The target is a DUF58 domain-containing protein.

Target sequence: MATVTFRDETTTGRATAEWQVAGQPARMTVRELIRLRVREEVTRHNARPGDRFHGLVRPDDAETELDGHRLREPRRIDWERQAEIAEHAFLANGFFVLLGDRQAEDLDEVVDLDTAPGAVFVKLVALAGG

Starting binder sequence: SLVARASFRMPGGFRLNLKFYNLDDKPDAVNYLLEASYPPDLTEEQRGDAIEFARYMARRRGLPESSITAEEEVFDPDSGRNVLRTTFDLSR

Backbone model:
């Protein structure tokens, strides 16, 4: 069993979040890592649904702002739909996954968490709809 | 001497290649060079993204923008790519 450390950064080098998830297999695909973090952030949001989702990628019917994604109204997020959006964003380079100093490029790439203990999710500093 | 290299797939489908060089021949090296190479036909936005990401990767390796002493872009006819050469001096 392994503990995954997730770290979010922007290209300005400012870490915006860091947390750990225990009890994971020692080997996971990049797809599984993305889905794990999405499930964690959606579970956190759905425990107290508001109009601002602080997840990796923009959900349906939302606008990205400096502090998260504003929903048109408070609602729960479907984690499987959100995971699908995140996987598509990964493939379109909407964010990078860094394993050490290497970019993960394939969803089916296997990561050995005993040798690569953390994943850094990096967003290029892109314009945000205010 | 070359101390690290990496290749990245950028938004828009182009490759950004980074090469980090230690310019000193001693254990307390302070002079470094980053060569960032990319296609010569990038849009201004794509070039800006490439440079921003290159500087982010430099910061991860302890080469902050405040230590930059020189920077120039040249075309490399052997690779057919533009190369941005950024020199860092950590003593200042």
């Amino acid at each position: 069993m392994a503990t995954v450390t997730f770290r979010d950064e922007t290209t300005t080098g400012r870490a915006t979040a860091e947390w750990q998830v225990a009890g994971q297999p020692a080997r996971m695909t990049v797809r599984e890592l993305i889905r794990l973090r999405v499930r964690e952030e959606v579970t956190r949001h759905n425990a107290r649904p508001g109009d601002r989702f602080h997840g990796l990628v923009r959900p349906d019917d939302a606008e990205t702002e400096l502090d998260g994604h504003r929903l048109r109204e408070p609602r729960r997020i479907d984690w499987e739909r959100q995971a699908e959006i995140a996987e598509h964003a990964f493939l379109a380079n909407g964010f990078f996954v860094l394993l050490g100093d290497r970019q993960a490029e394939d969803l089916d790439e296997v990561v050995d968490l005993d040798t690569a203990p953390g994943a850094v999710f990096v967003k290029l500093v892109a314009l945000a709809g205010g | 001497s070359l101390v690290a290299r990496a290749s990245f797939r950028m938004p828009g489908g182009f490759r950004l290649n980074l090469k980090f060089y230690n310019l000193d021949d001693k254990p307390d090296a302070v002079n470094y060079l980053l060569e960032a190479s990319y296609p010569p036909d990038l849009t201004e936005e794509q070039r800006g993204d490439a440079i921003e990401f290159a500087r982010y990767m430099a910061r991860r390796r302890g080469l902050p923008e405040s230590s930059i002493t020189a920077e120039e872009e040249v075309f490399d006819p052997d690779s057919g790519r533009n190369v941005l050469r950024t020199t860092f001096d950590l003593s200042r």

Every structure and binding outcome described here is a computational prediction, not a measurement.

## Arg60Glu

Each variant is compared with its parent, the best design so far, which at first is the starting minibinder. Arg60, on the binder's first helix, forms a salt bridge with target Asp101, rests against Leu98 and hydrogen-bonds to the backbone of Gly100.

As I read the prediction, Arg60Glu is a large loss for binding. No reliable bound arrangement emerges, so there are no new contacts to inspect. Reversing the charge probably replaces attraction to target Asp101 with repulsion. Arg60 stays.

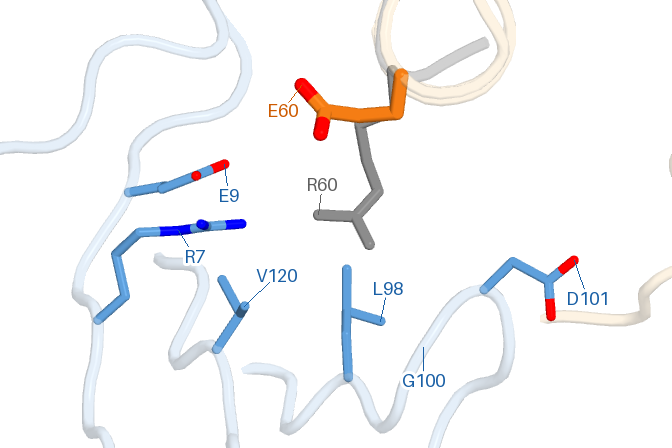
Arg60Glu, with the old side chain in gray, the new one in orange, and target residues including Leu98, Gly100 and Asp101 in blue. Here and below, any dashes link polar atoms that lie close in one sampled model; the discussion ignores those that don't recur across predictions.

## Phe8Leu

Phe8, on the binder's first strand, lies against target Gln103. When Phe8Leu is applied, contact with the target is expected to weaken.

Leucine still touches Gln103, and binder Glu52 gains a hydrogen bond to the backbone of target Val125, so the contacts alone do not explain the loss. A broad, flat ring may cover the glutamine better than a branched side chain does. The parent keeps Phe8.

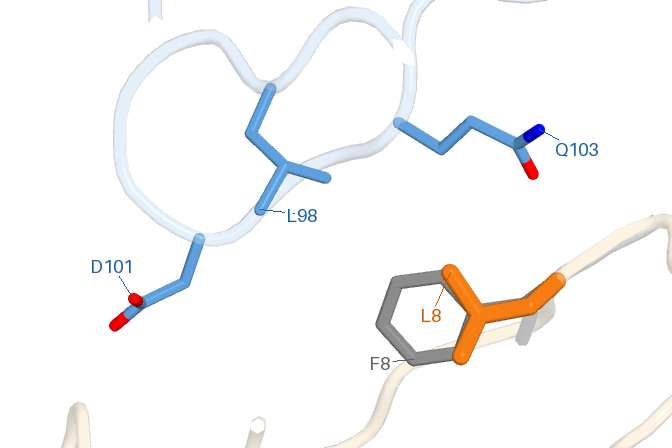
Phe8Leu beside target Leu98, Asp101 and Gln103.

## Tyr56Trp/Arg59Val

Both mutations fall on the first helix. Tyr56 hydrogen-bonds to target Glu9 and nestles among Glu9, Thr11, Gly13, Leu98 and Val122, while binder Arg59 hydrogen-bonds to the backbone of target Thr11.

The Tyr56Trp/Arg59Val variant is predicted to bind the target far worse and is dropped. It cannot be placed on the target with confidence. Tryptophan lacks tyrosine's hydroxyl and may be too bulky for such close surroundings, but this pair cannot tell us which mutation is responsible.

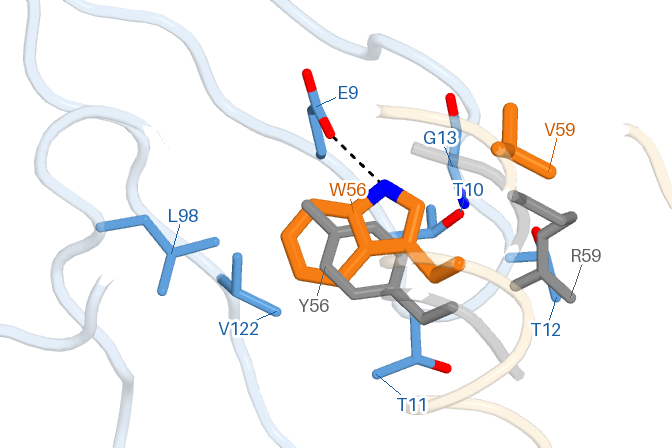
Tyr56Trp/Arg59Val with target Glu9 through Gly13, Leu98 and Val122.

## Ser7Asn/Arg15Asn

Ser7, on the first strand, only grazes target Gln103 and Glu105. Arg15, on the binder's second strand, forms a salt bridge with that same glutamate. The way I see it, Ser7Asn/Arg15Asn is a predicted loss for binding, and the parent stands.

Asn7 remains as marginal as serine, Asn15 makes no lasting contact, and binder Arg9 also loses its salt bridge to target Glu105. Depriving this acidic residue of its positive partners is a plausible cause, although the two mutations are not separated here.

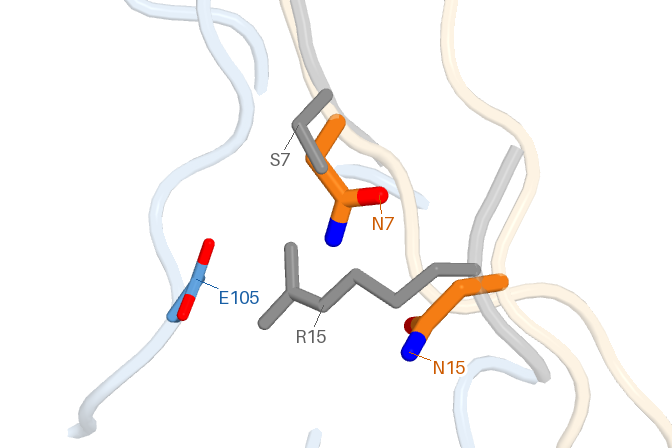
Ser7Asn/Arg15Asn with target Glu105.

## Ala6Leu/Glu52Gly

Ala6, on the first strand, scarcely reaches target Asp101. Glu52, on the binder's first helix, touches target Thr11 and hydrogen-bonds to it. When Ala6Leu/Glu52Gly is applied, predicted binding strengthens, and this variant becomes the parent.

Leu6 now sits against target Asp101, whereas Gly52 only brushes target Thr11 and Leu127. Binder Arg9 loses its salt bridge to target Glu105. The gain could come from leucine's longer reach, from removing a negative charge near a rather acidic target, or from both.

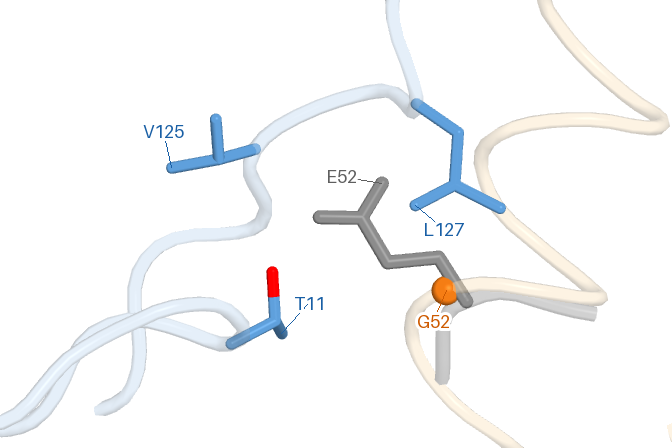
The Glu52Gly mutation with target Thr11, Val125 and Leu127.

## Phe8His

This mutation swaps the ring lying against target Gln103 for a smaller, more polar one. The Phe8His variant is computed to bind the target worse, so Phe8 remains.

His8 keeps the contact and adds a hydrogen bond to Gln103, while a backbone hydrogen bond to target Asn93 shifts from binder Met10 to Arg9. An extra hydrogen bond need not pay, since polar groups give up water to form it. Taken with leucine, histidine suggests that this position prefers a side chain both aromatic and hydrophobic.

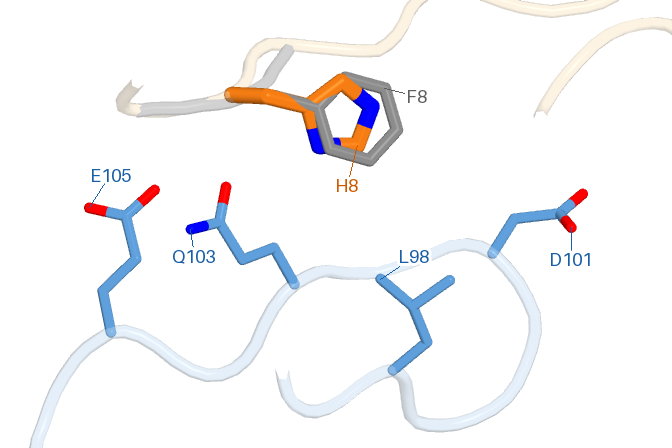
Phe8His among target Leu98, Asp101, Gln103 and Glu105.

## Arg9Tyr

Arg9, on the first strand, hydrogen-bonds through its backbone to target Gln103. It also lies along target Glu105 and bonds to that residue's backbone. I read Arg9Tyr as a loss for modelled binding, and it is not kept.

Tyr9 preserves the backbone bond to Gln103 but loses the contacts with Glu105. Arginine's flexible, positively charged side chain probably suits this acidic spot better than a rigid, neutral ring.

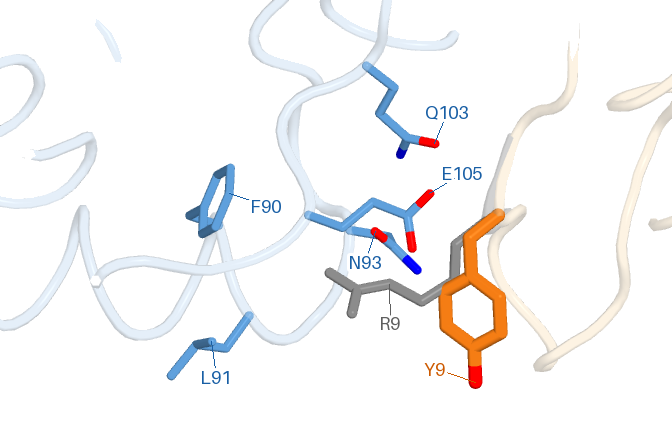
Arg9Tyr with target Phe90, Leu91, Asn93, Gln103 and Glu105.

## Ser7Asn

Ser7, which in this parent just skims target Gln103, now changes alone. When Ser7Asn is applied, contact with the target is expected to persist about unchanged, and the parent keeps serine.

Asn7 is equally peripheral, and binder Arg9 regains its salt bridge with target Glu105 to no clear benefit. This points to Arg15Asn as the likelier cause of the earlier paired loss, though the parent has changed since then.

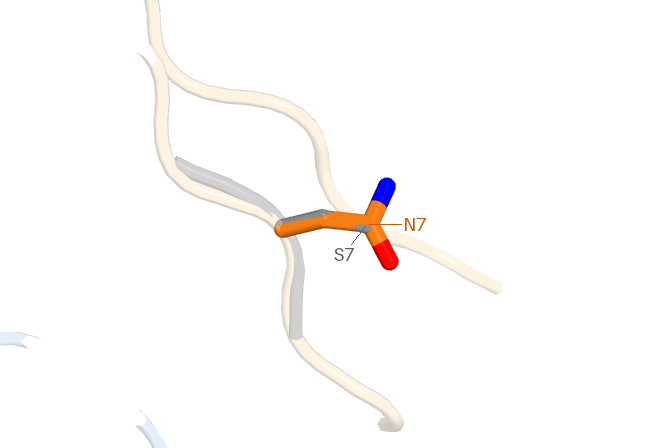
Ser7Asn, with no target residue near enough to draw.

## Pro11Met/Phe53Val

Pro11, in a binder loop, touches target Asn93, Phe96 and Leu124. Phe53, on the binder's first helix, meets the same Phe96 and Leu124. The Pro11Met/Phe53Val variant is predicted to bind about as well as the parent and is not carried forward.

Met11 retains only Asn93, while Val53 still reaches both hydrophobic partners. Binder Phe8 picks up target Phe96, and binder Arg9 settles against target Asn93. Neighbours may therefore be making up for what position 11 gives away.

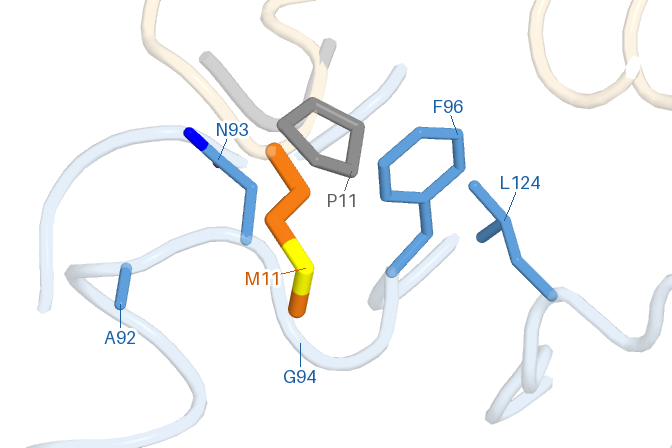
The Pro11Met mutation near target Asn93, Phe96 and Leu124.

## Gly52Gln

With no side chain, Gly52 makes only glancing contact with target Thr11 and Leu127. To my eye, Gly52Gln is a predicted gain for binding, and it joins Leu6 in the new parent.

Gln52 fits against target Thr11, Leu124 and Val125, hydrogen-bonding to Thr11 and to the Val125 backbone, although binder Met10 loses its backbone bond to target Asn93. Glutamine probably helps by filling the gap without the original glutamate's charge. It also generally supports a helix better than glycine does.

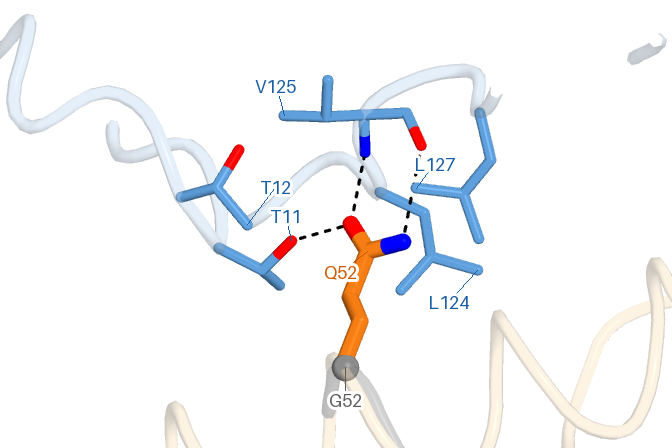
Gly52Gln with target Thr11, Leu124, Val125 and Leu127.

## Glu44Pro

Glu44 lies on the first helix and has no steady partner on the target. With Glu44Pro applied, computed binding stays about level, and the parent is retained.

Pro44 does not engage the target either. Proline often disrupts helices, but it may be tolerated this early in one, where the backbone amide hydrogen is not needed for helical bonding.

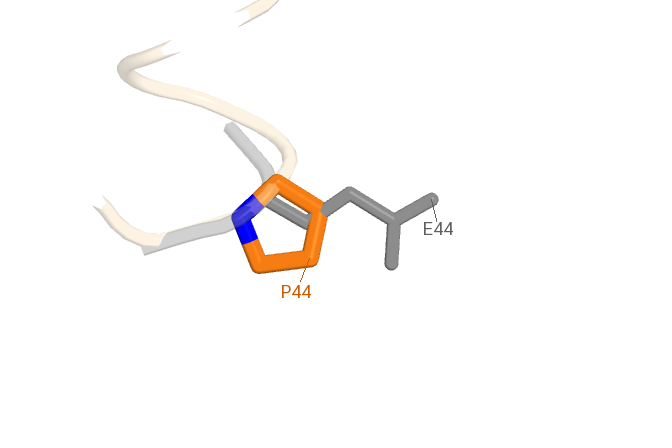
Glu44Pro, with no target residue within drawing range.

## Arg59Ile

Arg59 reaches from the first helix to hydrogen-bond with the backbone of target Thr11. The Arg59Ile variant is predicted to bind the target better and becomes the parent.

Ile59 trades that bond for packing against target Thr12. Binder Tyr56 gains contact with target Gly13, and binder Arg60 adds a salt bridge to target Glu9. A compact hydrophobic side chain may let this target loop settle more closely on the helix. Since Arg59 is dispensable, suspicion in Tyr56Trp/Arg59Val shifts toward tryptophan, though valine has not been tested alone.

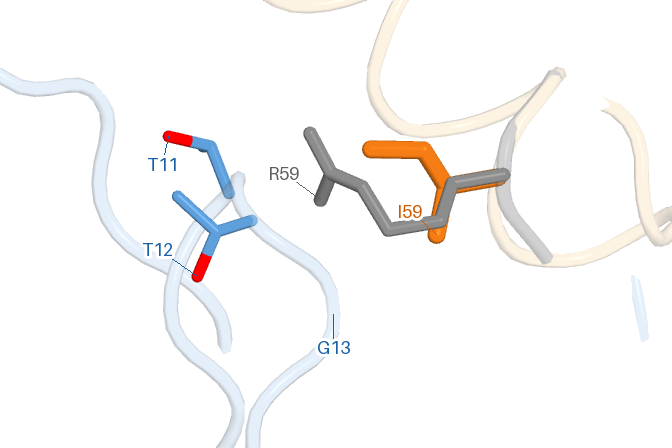
Arg59Ile beside target Thr11, Thr12 and Gly13.

## Gln52Ile

Gln52 touches target Thr11, Leu124 and Val125, with hydrogen bonds to Thr11 and the Val125 backbone. As I see the prediction, Gln52Ile is a non-event for binding, so glutamine stays.

Ile52 rests on Thr11 and Leu124 without those hydrogen bonds. Filling the space with a medium-sized, neutral side chain may matter more here than polar bonding.

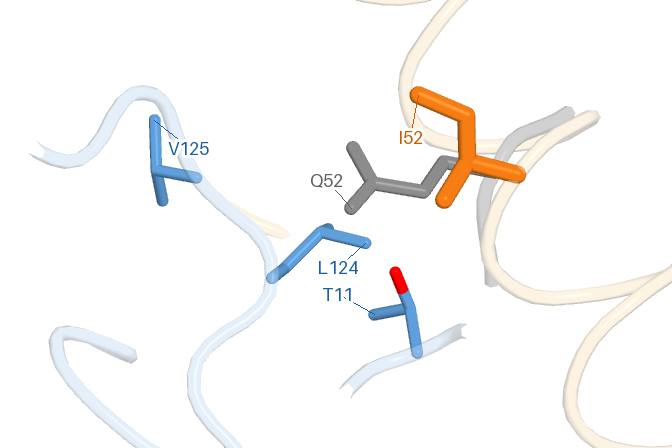
Gln52Ile with target Thr11, Leu124 and Val125.

## Phe53Met

Binder Phe53 covers the hydrophobic target residues Phe96 and Leu124. When Phe53Met is applied, binding is expected to remain much the same, and the parent is unchanged.

Met53 holds on to Phe96 but no longer reaches Leu124. Together with the paired variant containing valine, this suggests that a nonpolar side chain can serve here without being aromatic.

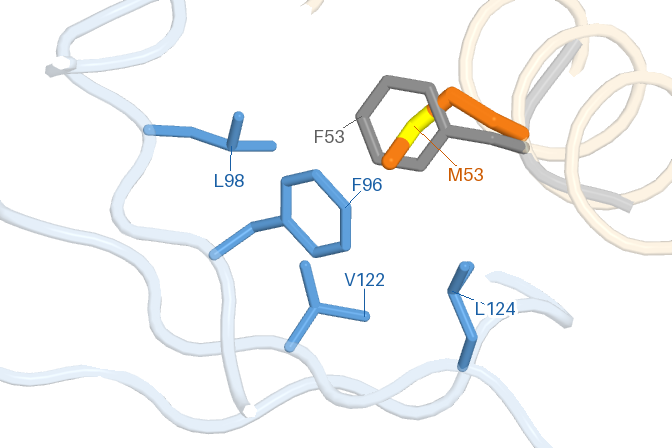
Phe53Met with target Phe96, Leu98, Val122 and Leu124.

## Gln46Glu

Gln46, early in the first helix, makes no persistent contact with the target. The Gln46Glu variant is modelled to bind about as well as the parent and is not adopted.

Glu46 likewise has no target partner. The added negative charge probably lies too far from the interface to matter.

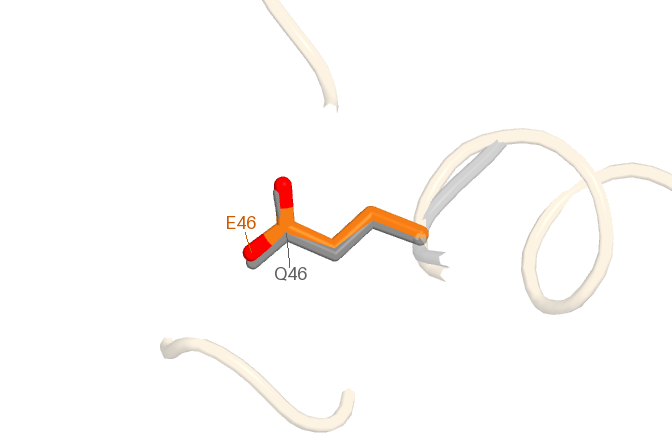
Gln46Glu, with no target residue close enough to show.

## Gln52Trp

Tryptophan replaces the binder glutamine that lies between target Thr11 on one side and Leu124 and Val125 on the other. By my reading, Gln52Trp is a large loss for predicted binding, and Gln52 is retained.

Trp52 only skims Thr11, the hydrogen bonds disappear, and neighbouring binder Phe53 loses contact with target Leu124. A space that accepts glutamine or isoleucine appears too tight for an indole ring, which may push the surfaces apart.

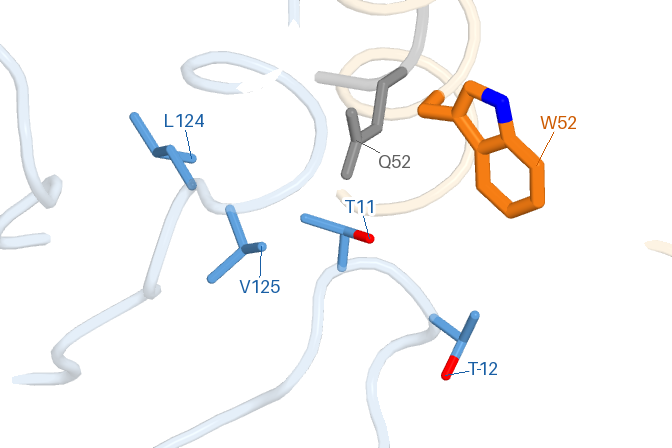
Gln52Trp with target Thr11, Thr12, Leu124 and Val125.

## Arg15His/Arg60Tyr

Binder Arg15 pairs with target Glu105. Binder Arg60 forms salt bridges with target Glu9 and Asp101, touches Leu98 and bonds to the Gly100 backbone. When Arg15His/Arg60Tyr is applied, predicted binding weakens, so both arginines stay.

His15 hardly reaches Glu105. Tyr60 lies against target Leu98, Gly100 and Asp101 and keeps the bond to Gly100, but forms no salt bridges. Binder Arg9 also loses a hydrogen bond to target Asn93, and binder Met57 parts from Asp101. Lost charge pairing is the likely cause, though neither mutation can be singled out.

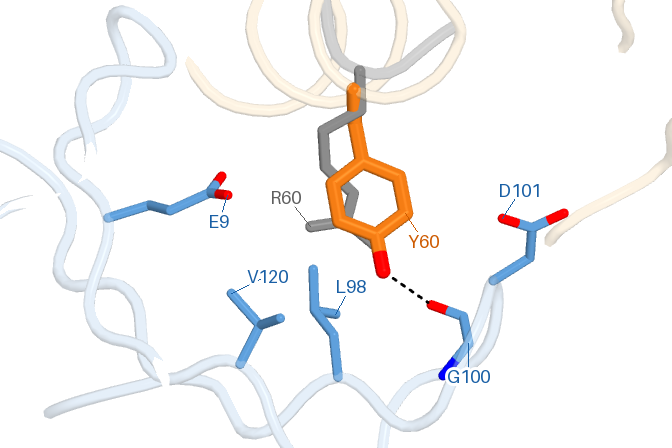
The Arg60Tyr mutation with target Glu9, Leu98, Gly100 and Asp101.

## The design as a whole

The best design overall carries Ala6Leu/Glu52Gln/Arg59Ile. It is predicted to bind far better than the start, and its interface is modelled with confidence.

Final binder sequence: SLVARLSFRMPGGFRLNLKFYNLDDKPDAVNYLLEASYPPDLTEEQRGDAIQFARYMAIRRGLPESSITAEEEVFDPDSGRNVLRTTFDLSR

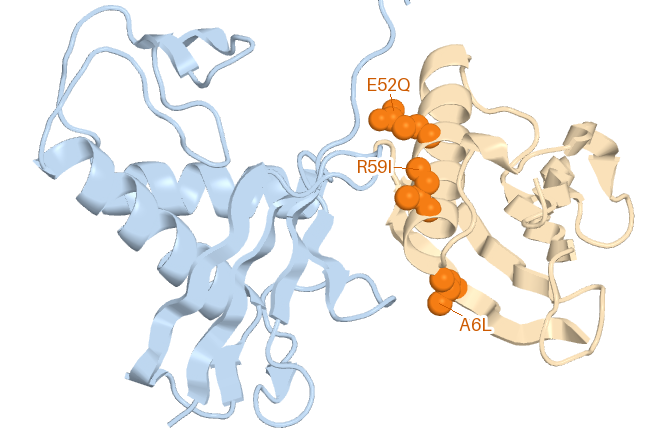
The final complex, with the target in pale blue, the binder in pale orange, and side chains that differ from the start as orange spheres.

The predictions favor positive charge facing the target's acidic residues: binder Arg60 at target Glu9 and Asp101, supported by binder Arg61 at Asp101, and binder Arg9 and Arg15 at target Glu105. Along the binder's first strand, they favor the hydrophobic ring of Phe8 against target Gln103. Binder Leu6 adds contact with target Asp101, though its own contribution is not isolated.

On the binder's helix, the predictions favor keeping Tyr56 among target Glu9, Leu98 and Val122, with a compact hydrophobic residue such as isoleucine at 59 and a medium-sized, neutral one such as glutamine or isoleucine at 52. Position 53 accepts several nonpolar side chains against target Phe96, while binder positions 7, 44 and 46 appear indifferent to the mutations tried.

They argue against an acidic residue at binder position 60, tryptophan at 52 and possibly at 56, smaller or more polar replacements for Phe8, and giving up the arginines that face target Glu105.